Peptide deformylase: what the target surface asks of a three-helix minibinder

The surface covered here is a groove-like patch of peptide deformylase from Bacillales, built from strands, loops and helices that mix greasy spots with charged ones. The enzyme removes the formyl group from the start of newly made bacterial proteins. All structures described are modelled, and each verdict on binding rests on a computed score for the interface, not on an experiment.

Target sequence: MAIRIIVKDPDPVLREPAMEVTKFNSNLKKLLKDMAETMYDADGVGLAAPQVGISKRVIVVDIGDENGLIEMVNPVIVEEEGEQLGPEGCLSIPNLNGDVMRSDRIVVKGQNSDGETFTVEAQGFLSRAFQHEVDHLNGILFTDLAESVYDISERQKKGGE

Starting binder sequence: QTIEESFERLLRFYEEKYGERMNEKIVEKIRRFYEAFKRRAEARGKEMSFRMLYIYADYYVSQ

Backbone model:
Amino acid sequence: MAIRIIVKDPDPVLREPAMEVTKFNSNLKKLLKDMAETMYDADGVGLAAPQVGISKRVIVVDIGDENGLIEMVNPVIVEEEGEQLGPEGCLSIPNLNGDVMRSDRIVVKGQNSDGETFTVEAQGFLSRAFQHEVDHLNGILFTDLAESVYDISERQKKGGE
Amino acid sequence: QTIEESFERLLRFYEEKYGERMNEKIVEKIRRFYEAFKRRAEARGKEMSFRMLYIYADYYVSQ
């Protein structure tokens, strides 16, 4: 288990379409574990493999709810419903937040680390997190989509010491 | 300043800015998120960042 370096925009790897995973081996399991620990270390709720310099269709999501950690390989959004406007940030864009329109409810289909297919029905904040991470796999950053973008440097200094 | 004092300051900020929209249910959701992230940071021997807490708070206040 290792903490990996989170690459920052405008690193080109963040703009590459990520490659499908075809081998479900020990290297994939190590990547998933490292990504989860990297996400947790950075106080994140999601991370996509391109953000750690690996151009593969791998994501981890944990918004602190009852679903816990969700590790998903080759995720595809197969249902979308509704709309929500809400705030996002990105570990690869540390000083900016933005308001982004997302589907309110989605169904995401992907594979676990053993290559077994499963689905997640997500709504609200979880749906937002999944859409954000899947976008990373297509080289899309939230700042491409945001209706407004604002600097959060001062907020991060307040109360945080 | 302690992490608990920083969290209390965050709550006061939202209470001052949004008033009645900062009801007990919203505060509870924000607090549960804070506790989850605090546990993650403590397990790793590091200080918690408040960035996601602010995003989470902004999200739920806007509902």
């Amino acid at each position: 288990m290792a903490i990996r370096i989170i690459v920052k925009d405008p690193d080109p790897v963040l703009r590459e379409p990520a490659m499908e995973v075809t081998k479900f081996n020990s290297n994939l399991k190590k990547l998933l574990k490292d990504m989860a620990e990297t996400m947790y270390d950075a106080d994140g709720v999601g991370l996509a493999a391109p953000q750690v310099g690996i151009s593969k269709r791998v994501i981890v999501v944990d918004i602190g709810d009852e679903n816990g950690l969700i590790e998903m390989v080759n995720p595809v959004i197969v249902e979308e419903e509704g709309e929500q406007l809400g705030p996002e940030g990105c570990l690869s864009i540390p000083n900016l937040n933005g308001d982004v329109m997302r589907s309110d409810r989605i169904v995401v289909k992907g594979q676990n680390s053993d290559g077994e297919t499963f689905t997640v029905e997500a709504q609200g904040f979880l749906s937002r997190a999944f859409q954000h991470e899947v976008d990373h796999l297509n080289g899309i950053l939230f700042t491409d989509l945001a209706e407004s973008v604002y600097d959060i440097s001062e907020r991060q200094k307040k109360g945080g010491e | 300043q302690t992490i608990e004092e920083s969290f209390e300051r965050l709550l006061r900020f939202y209470e001052e800015k949004y008033g009645e929209r900062m009801n007990e249910k919203i505060v509870e959701k924000i607090r549960r998120f804070y506790e989850a992230f605090k546990r993650r940071a403590e397990a790793r021997g590091k200080e918690m960042s408040f960035r996601m807490l602010y995003i989470y708070a902004d999200y739920y206040v806007s509902q």

On the target, Pro87, Val45, Ile63 and Phe125 offer nonpolar surface, Glu37, Asp41, Asp43 and Asp62 bring negative charge, and Arg155 brings positive charge. The binder is a 63-residue bundle that meets this patch mostly through helix 2, helix 3 and the loop between them. At the start, its Phe37 lies against the target's Asp43, Gly44 and Val45, its Arg40 and Arg44 pair with Asp62 and Glu37, and its Arg51, Ile55 and Tyr59 line the helix 3 side.

For the Ile55→Gly variant, predicted affinity for the target falls sharply relative to the starting design. Ile55, on helix 3, sits against the target's Pro87, Asn97 and Phe125. With glycine, the model finds no dependable placement for the binder, so there are no new contacts to compare. A likely reason is that glycine has no side chain to fill this largely nonpolar site. The starting design remains the best design so far.

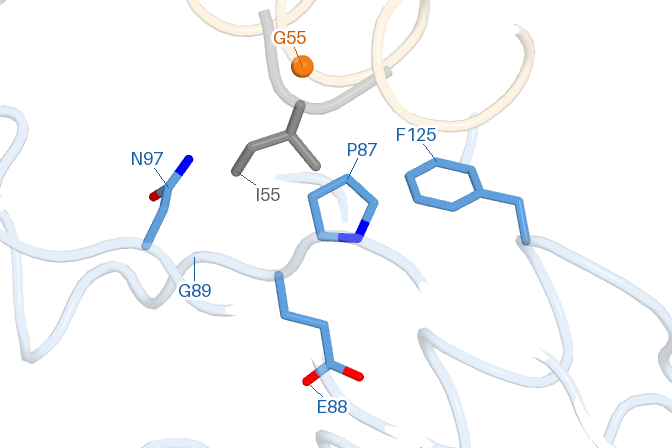
Close-up of Ile55→Gly with target residues Pro87, Glu88, Gly89, Asn97 and Phe125; the old side chain is gray, the new one orange and the target blue. Throughout, dashed lines are the polar contacts of just the one model drawn; the text follows the consensus of the predictions, so the two can differ.

The interface with the target after Arg44→Ala is predicted to be far less stable. Arg44, on helix 2, forms a salt bridge with the target's Glu37 and lies against Tyr40. The alanine variant has no reliable modelled pose. Alanine is small and uncharged, so it cannot replace the salt bridge, which probably matters here. The swap is dropped.

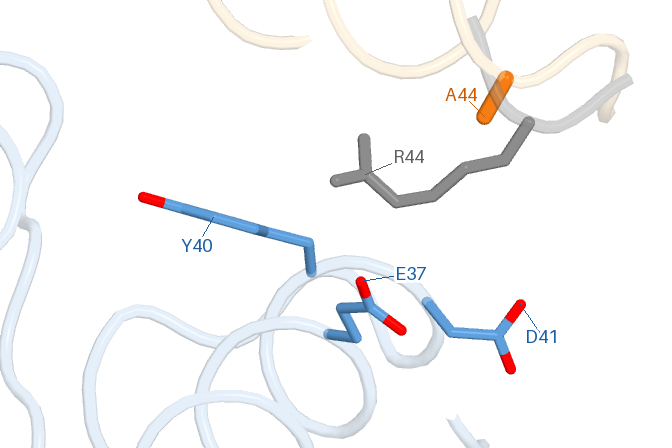
Close-up of Arg44→Ala with target residues Glu37, Tyr40 and Asp41.

Following Ser6→Arg, this binder is predicted to bind the target more tightly. Ser6, on helix 1, has no lasting contact with the target. Arg6 hydrogen-bonds through its side chain to the backbone of the target's Gly159, while the binder's Met52 loses its contact with Phe125. The gain plausibly comes from a longer, polar side chain that can reach the target where serine cannot. Arg6 is carried forward.

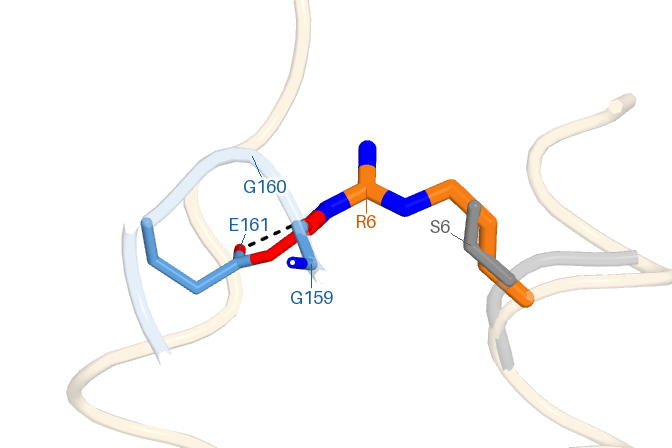
Close-up of Ser6→Arg with target residues Gly159, Gly160 and Glu161.

Should Tyr54→Ala be adopted, the target is predicted to be held much more weakly. Tyr54, on helix 3, rests against the target's Arg155; Ala54 has no steady contact. Arg6 also loses its hydrogen bond to Gly159. Losing the aromatic surface may contribute, but these few contacts do not fully explain so large a drop. Tyr54 stays.

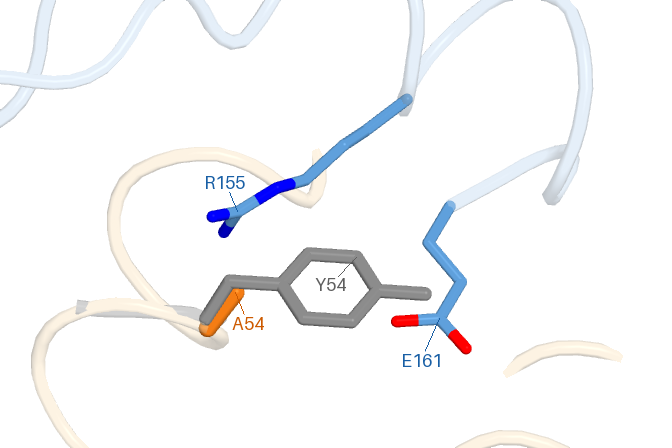
Close-up of Tyr54→Ala with target residues Arg155 and Glu161.

Phe37→Tyr makes predicted binding much weaker. Phe37, on helix 2, covers the target's Asp43, Gly44 and Val45. Tyr37 still touches Asp43 and gains side-chain hydrogen bonds to the backbone of Gly44 and Asp62, but the binder's Arg40 loses its own bond to Gly44. The added polar group may be interfering with Arg40's role. Phe37 is retained.

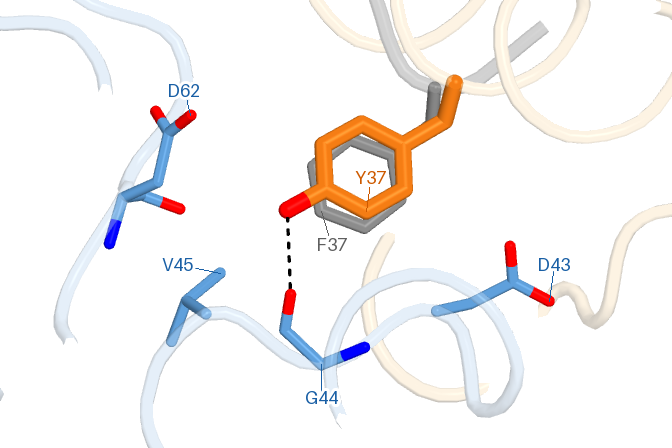
Close-up of Phe37→Tyr with target residues Asp43, Gly44, Val45 and Asp62.

For the Tyr59→Trp variant, predicted affinity for the target rises relative to the best design so far. Tyr59, near the end of helix 3, hydrogen-bonds to the target's Gln84 and to the backbone of Phe125, and lies on Pro87, Gly124 and Phe125. Trp59 gives up the backbone bond, keeps the other contacts and adds Arg128. The larger aromatic surface plausibly outweighs the lost bond. Trp59 joins Arg6 in the best design so far.

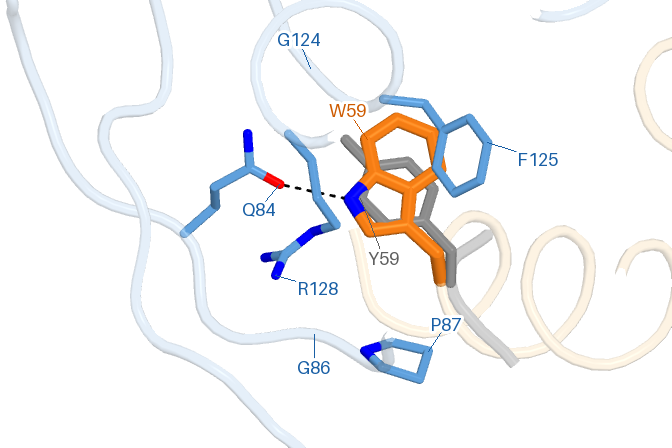
Close-up of Tyr59→Trp with target residues Gln84, Gly86, Pro87, Gly124, Phe125 and Arg128.

The interface with the target after Phe37→Arg is predicted to be far less stable. In place of Phe37's cover over Asp43, Gly44 and Val45, Arg37 touches only Asp43 and hydrogen-bonds to its backbone. Nearby, Arg40 loses its bonds to the backbone of Gly44 and Asp62, and Ile55 loses Glu88. As with tyrosine, a polar side chain at this position comes with a disturbed Arg40, a plausible source of the loss. Phe37 stays in place.

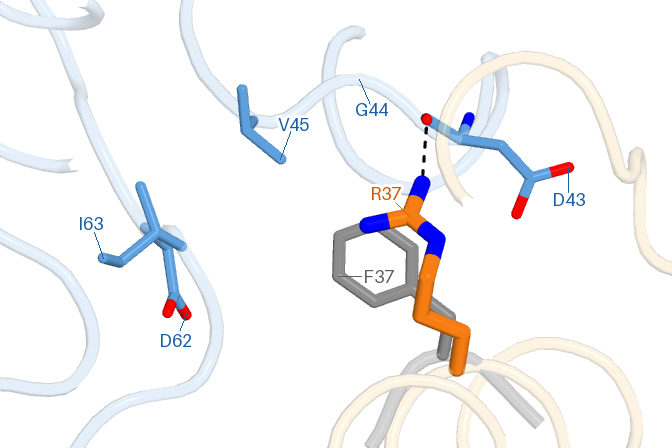
Close-up of Phe37→Arg with target residues Asp43, Gly44, Val45, Asp62 and Ile63.

Following Arg6→Ser, this binder is predicted to bind the target less tightly. The swap restores the original helix 1 residue. In the current model Arg6 only grazes the target's Gly159, and Ser6 has no steady contact at all. The direction agrees with the earlier gain from arginine, though so faint a contact explains little of the change. Arg6 is kept.

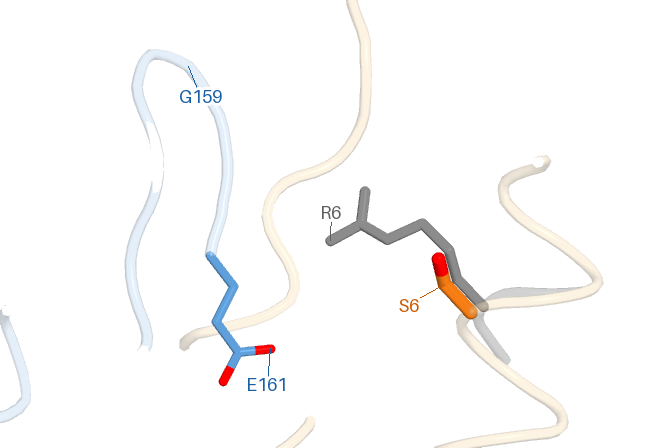
Close-up of Arg6→Ser with target residues Gly159 and Glu161.

Should Arg9→Glu, Phe37→Met, Ser49→Gly and Asp58→Glu be adopted together, the target is predicted to be held more tightly. On helix 1, residue 9 gives up a faint touch on the target's Gly159. On helix 2, Met37 contacts only Asp43, where Phe37 also reached Gly44 and Val45. In the loop, Gly49 keeps the backbone hydrogen bond to Asp43 but not serine's packing there. On helix 3, Asp58 merely grazes Pro87 and Arg155, whereas Glu58 rests on Pro87 and forms a salt bridge with Arg155. That longer acidic side chain is a plausible contributor, but nothing separates the four effects. All four swaps are carried forward.

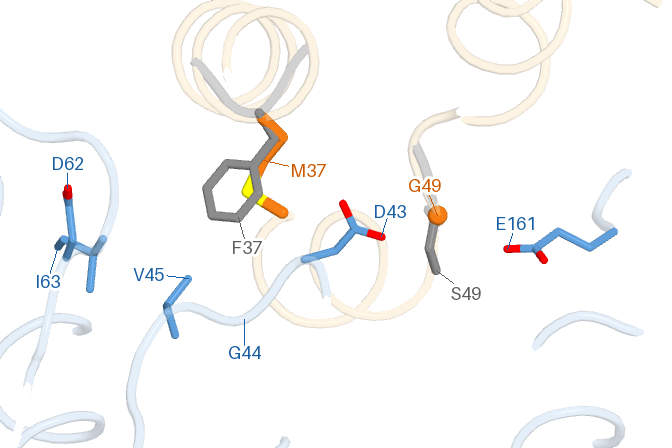
Close-up of Phe37→Met and Ser49→Gly with target residues Asp43, Gly44, Val45, Asp62, Ile63 and Glu161.

Arg6→Lys, Lys46→Tyr, Tyr54→Gly and Tyr56→Asp together make predicted binding much weaker. Before the swaps, Arg6 has no steady contact, Lys46 in the loop touches the target's Asp41 and hydrogen-bonds to its backbone, and on helix 3 Tyr54 lies against Gln156 and Tyr56 against Phe125. The variant has no trustworthy modelled placement. Removing two aromatic side chains may be costly, but the blame cannot be divided. None of the four is kept.

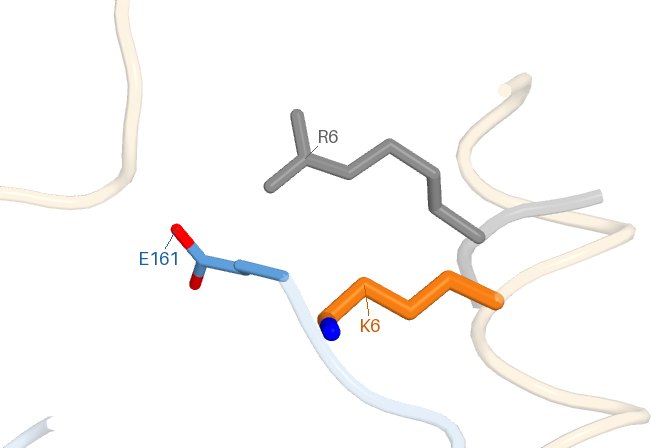
Close-up of Arg6→Lys, with the variant laid onto the earlier design's pose, and target residue Glu161.

For the Lys46→His variant, predicted affinity for the target stays about level with the best design so far. His46, in the loop, preserves lysine's contact with Asp41 and its hydrogen bond to the backbone there, and adds a hydrogen bond to the target's Asp43. Glu9 also gains a salt bridge with Arg155. The contacts do not show why these additions bring no predicted benefit. Lys46 remains.

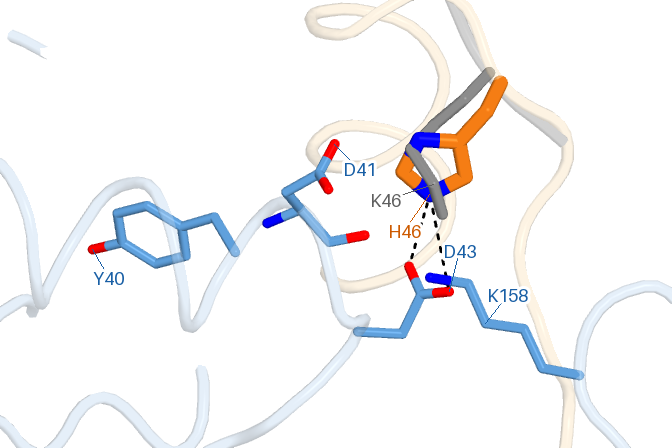
Close-up of Lys46→His with target residues Tyr40, Asp41, Asp43 and Lys158.

The interface with the target after Tyr54→Glu is predicted to be about as stable as before. Tyr54 now lies against the target's Gln156, and Glu54 makes no steady contact. The Gln156 contact therefore seems dispensable in this design. Alanine at this position was far worse, but in an earlier design, so the two results are not directly comparable. Tyr54 stays.

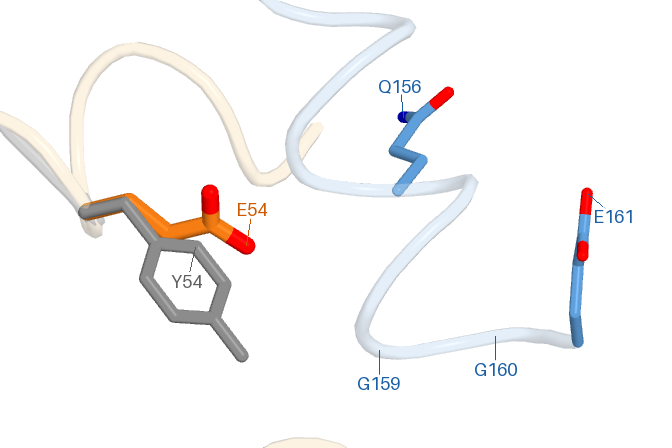
Close-up of Tyr54→Glu with target residues Gln156, Gly159, Gly160 and Glu161.

Following Arg51→Asn, this binder is predicted to bind the target about as tightly as the best design so far. Arg51, on helix 3, hydrogen-bonds to the target's Asn97 and to the backbone of Cys90, Ile93, Pro94 and Leu96, and touches Gly89, Pro94 and Ile152. Asn51 keeps only the Asn97 bond and the Ile152 contact, but adds a bond to Arg155, and the binder's Phe13 now touches Arg155. Asparagine's polar side chain may make up for part of the lost network. Arg51 is kept.

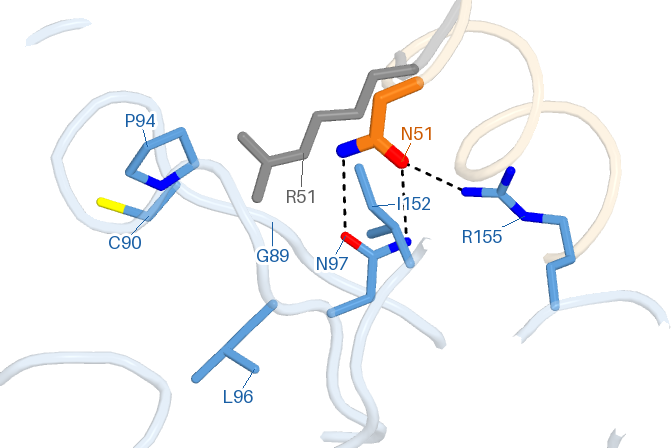
Close-up of Arg51→Asn with target residues Gly89, Cys90, Pro94, Leu96, Asn97, Ile152 and Arg155.

Should Gln63→Lys be adopted, the target is predicted to be held about equally tightly. Gln63, the binder's last residue, hydrogen-bonds through its side chain to the backbone of the target's Leu85; Lys63 has no steady contact. Met52 gains Phe125, while Trp59 loses Arg128. The terminal bond appears to add little. Gln63 remains.

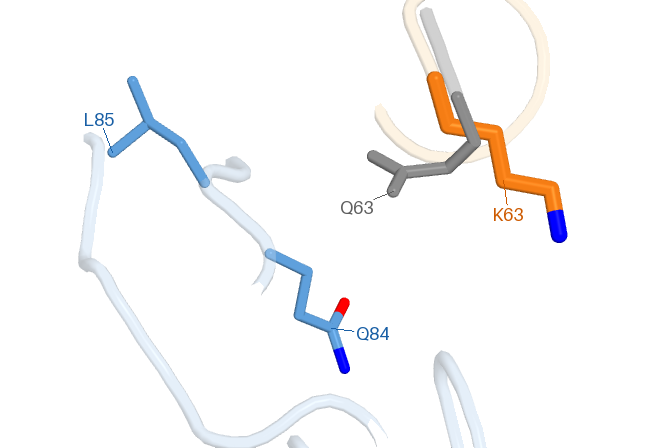
Close-up of Gln63→Lys with target residues Gln84 and Leu85.

Phe33→Val, Met48→Asn, Met52→Phe and Tyr54→His together make predicted binding much weaker. On helix 2, Phe33 sits on the target's Val45 and Ile63, while Val33 only brushes Ile63 and Gly64. Residue 48, in the loop, grazes Asp43 either way. On helix 3, Phe52 spreads from Val45 onto Gly44, Gly89, Cys90 and Leu91, and His54 trades Gln156 for Glu161. Arg44 gains a bond to the backbone of Tyr40, but Arg40 loses its bond to the backbone of Asp62 and its packing there, and Trp59 loses Arg128. The smaller side chain at 33 may hurt, though no single swap can be blamed. All four are dropped.

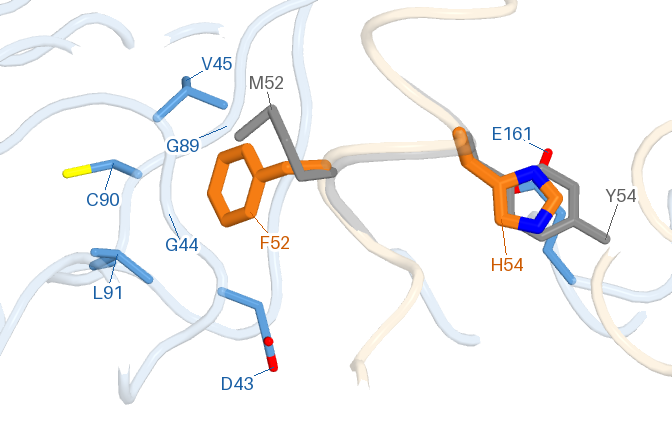
Close-up of Met52→Phe and Tyr54→His with target residues Asp43, Gly44, Val45, Gly89, Cys90, Leu91 and Glu161.

For the variant with Lys17→Ala, Ala36→Gly, Arg51→Gly and Glu58→Tyr, predicted affinity for the target falls sharply relative to the best design so far. On helix 1, Ala17 removes a positive charge that sat near the target's Arg155. On helix 2, residue 36 loses a faint touch on Gly64. On helix 3, Gly51 loses every contact arginine made, and Tyr58 still meets Pro87 but lacks the salt bridge with Arg155. The binder shifts on the target, and Arg40 loses its salt bridge with Asp62. The lost polar and charged contacts plausibly matter, but their shares are unknown. The best design so far is unchanged.

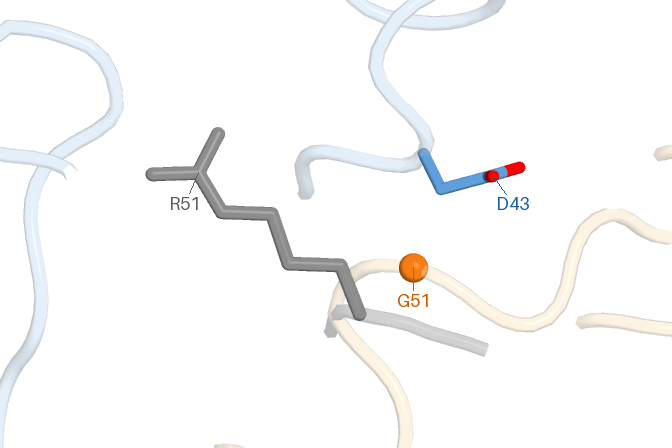
Close-up of Arg51→Gly, with the old binder laid onto the new pose, and target residue Asp43.

The interface with the target after Arg51→Leu is predicted to be far less stable. Leu51 touches Ile152 and Glu161 but makes none of arginine's hydrogen bonds to Asn97 or to the backbone of Cys90, Ile93, Pro94 and Leu96. Leucine's side chain cannot hydrogen-bond, a likely reason that it fares worse than asparagine here. Arg51 stays.

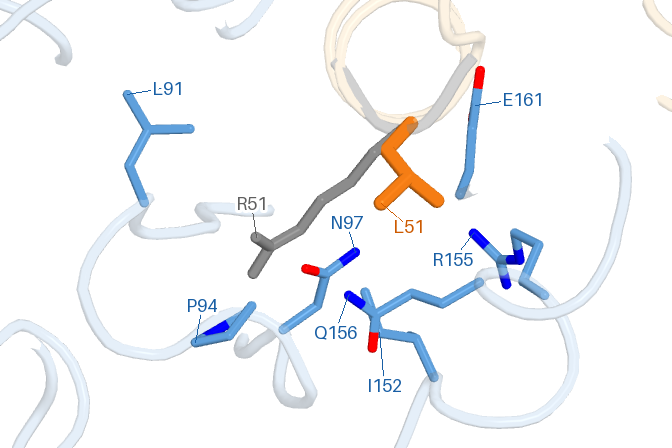
Close-up of Arg51→Leu with target residues Leu91, Pro94, Asn97, Ile152, Arg155, Gln156 and Glu161.

Following Glu9→Tyr, Phe33→Glu, Gly49→Asp and Phe50→Trp, this binder is predicted to bind the target much less tightly. On helix 1, Tyr9 gains Gly159. On helix 2, Glu33 loses Val45 and Ile63. In the loop, Asp49 loses the backbone bond to Asp43, and at the start of helix 3, Trp50 gains Gln156. The pose shifts: Arg6 and Phe13 pick up contacts with Gln156 and Arg155, while Arg40 loses Tyr40 and its bonds to the backbone of Gly44 and Asp62. Placing negative charge at 33 and 49, near a nonpolar patch and an aspartate, is a plausible problem, but the swaps are not separated. None is adopted.

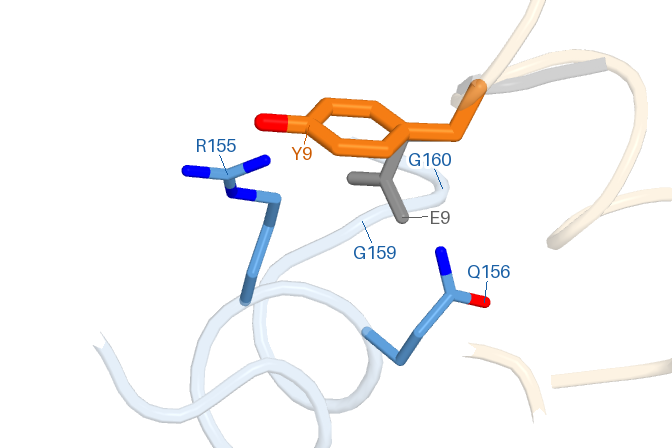
Close-up of Glu9→Tyr, with the old binder laid onto the new pose, and target residues Arg155, Gln156, Gly159 and Gly160.

Should Ile55→Tyr be adopted, the target is predicted to be held much more weakly. Ile55 now touches the target's Pro87, Glu88, Asn97 and Phe125. The tyrosine variant, like the glycine one, has no dependable modelled pose. Tyrosine is larger and more polar than isoleucine, so it may not fit the same space. Ile55 stays.

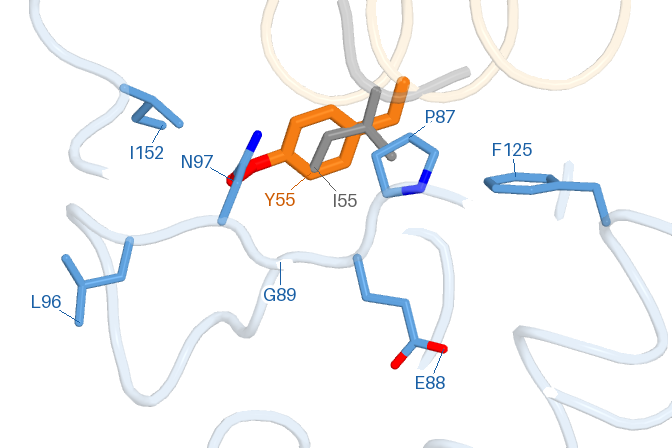
Close-up of Ile55→Tyr with target residues Pro87, Glu88, Gly89, Leu96, Asn97, Phe125 and Ile152.

The best design overall is the one carrying Ser6→Arg, Arg9→Glu, Phe37→Met, Ser49→Gly, Asp58→Glu and Tyr59→Trp. Its predicted binding is far stronger than that of the starting design.

Final binder sequence: QTIEERFEELLRFYEEKYGERMNEKIVEKIRRFYEAMKRRAEARGKEMGFRMLYIYAEWYVSQ

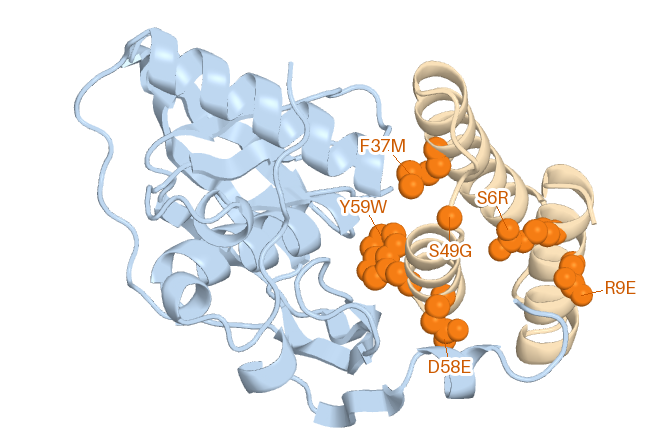
The whole final complex, with the target pale blue, the binder pale orange and the side chains that differ from the start shown as orange spheres.

The predictions favor a binder that matches each part of this surface in kind. Position 55 wants a mid-sized nonpolar side chain against Pro87 and Phe125; both glycine and tyrosine fail there. Position 59 favors a broad aromatic, with tryptophan ahead of tyrosine. Position 44 needs more than alanine, and arginine suits Glu37 and Tyr40. Arg40 was never swapped, but its contacts with Asp62 and Gly44 are disturbed in several weak variants, so it looks worth protecting. Position 37 should avoid tyrosine and arginine; phenylalanine works, and methionine is acceptable within a successful group of swaps. Position 51 favors a side chain that can hydrogen-bond, arginine or asparagine, over leucine. Arginine is preferred to serine at position 6, even though its contact is faint.

Other lessons are less certain because edits came together. A large nonpolar residue at 33, glycine at 49 and glutamate at 58, facing Arg155, all look sensible, but none was tested alone. Position 54 tolerates glutamate in the later design, though alanine was poor in an earlier one. Positions 46 and 63 accept histidine and lysine respectively with little predicted change, which makes them reasonable places to vary for other purposes.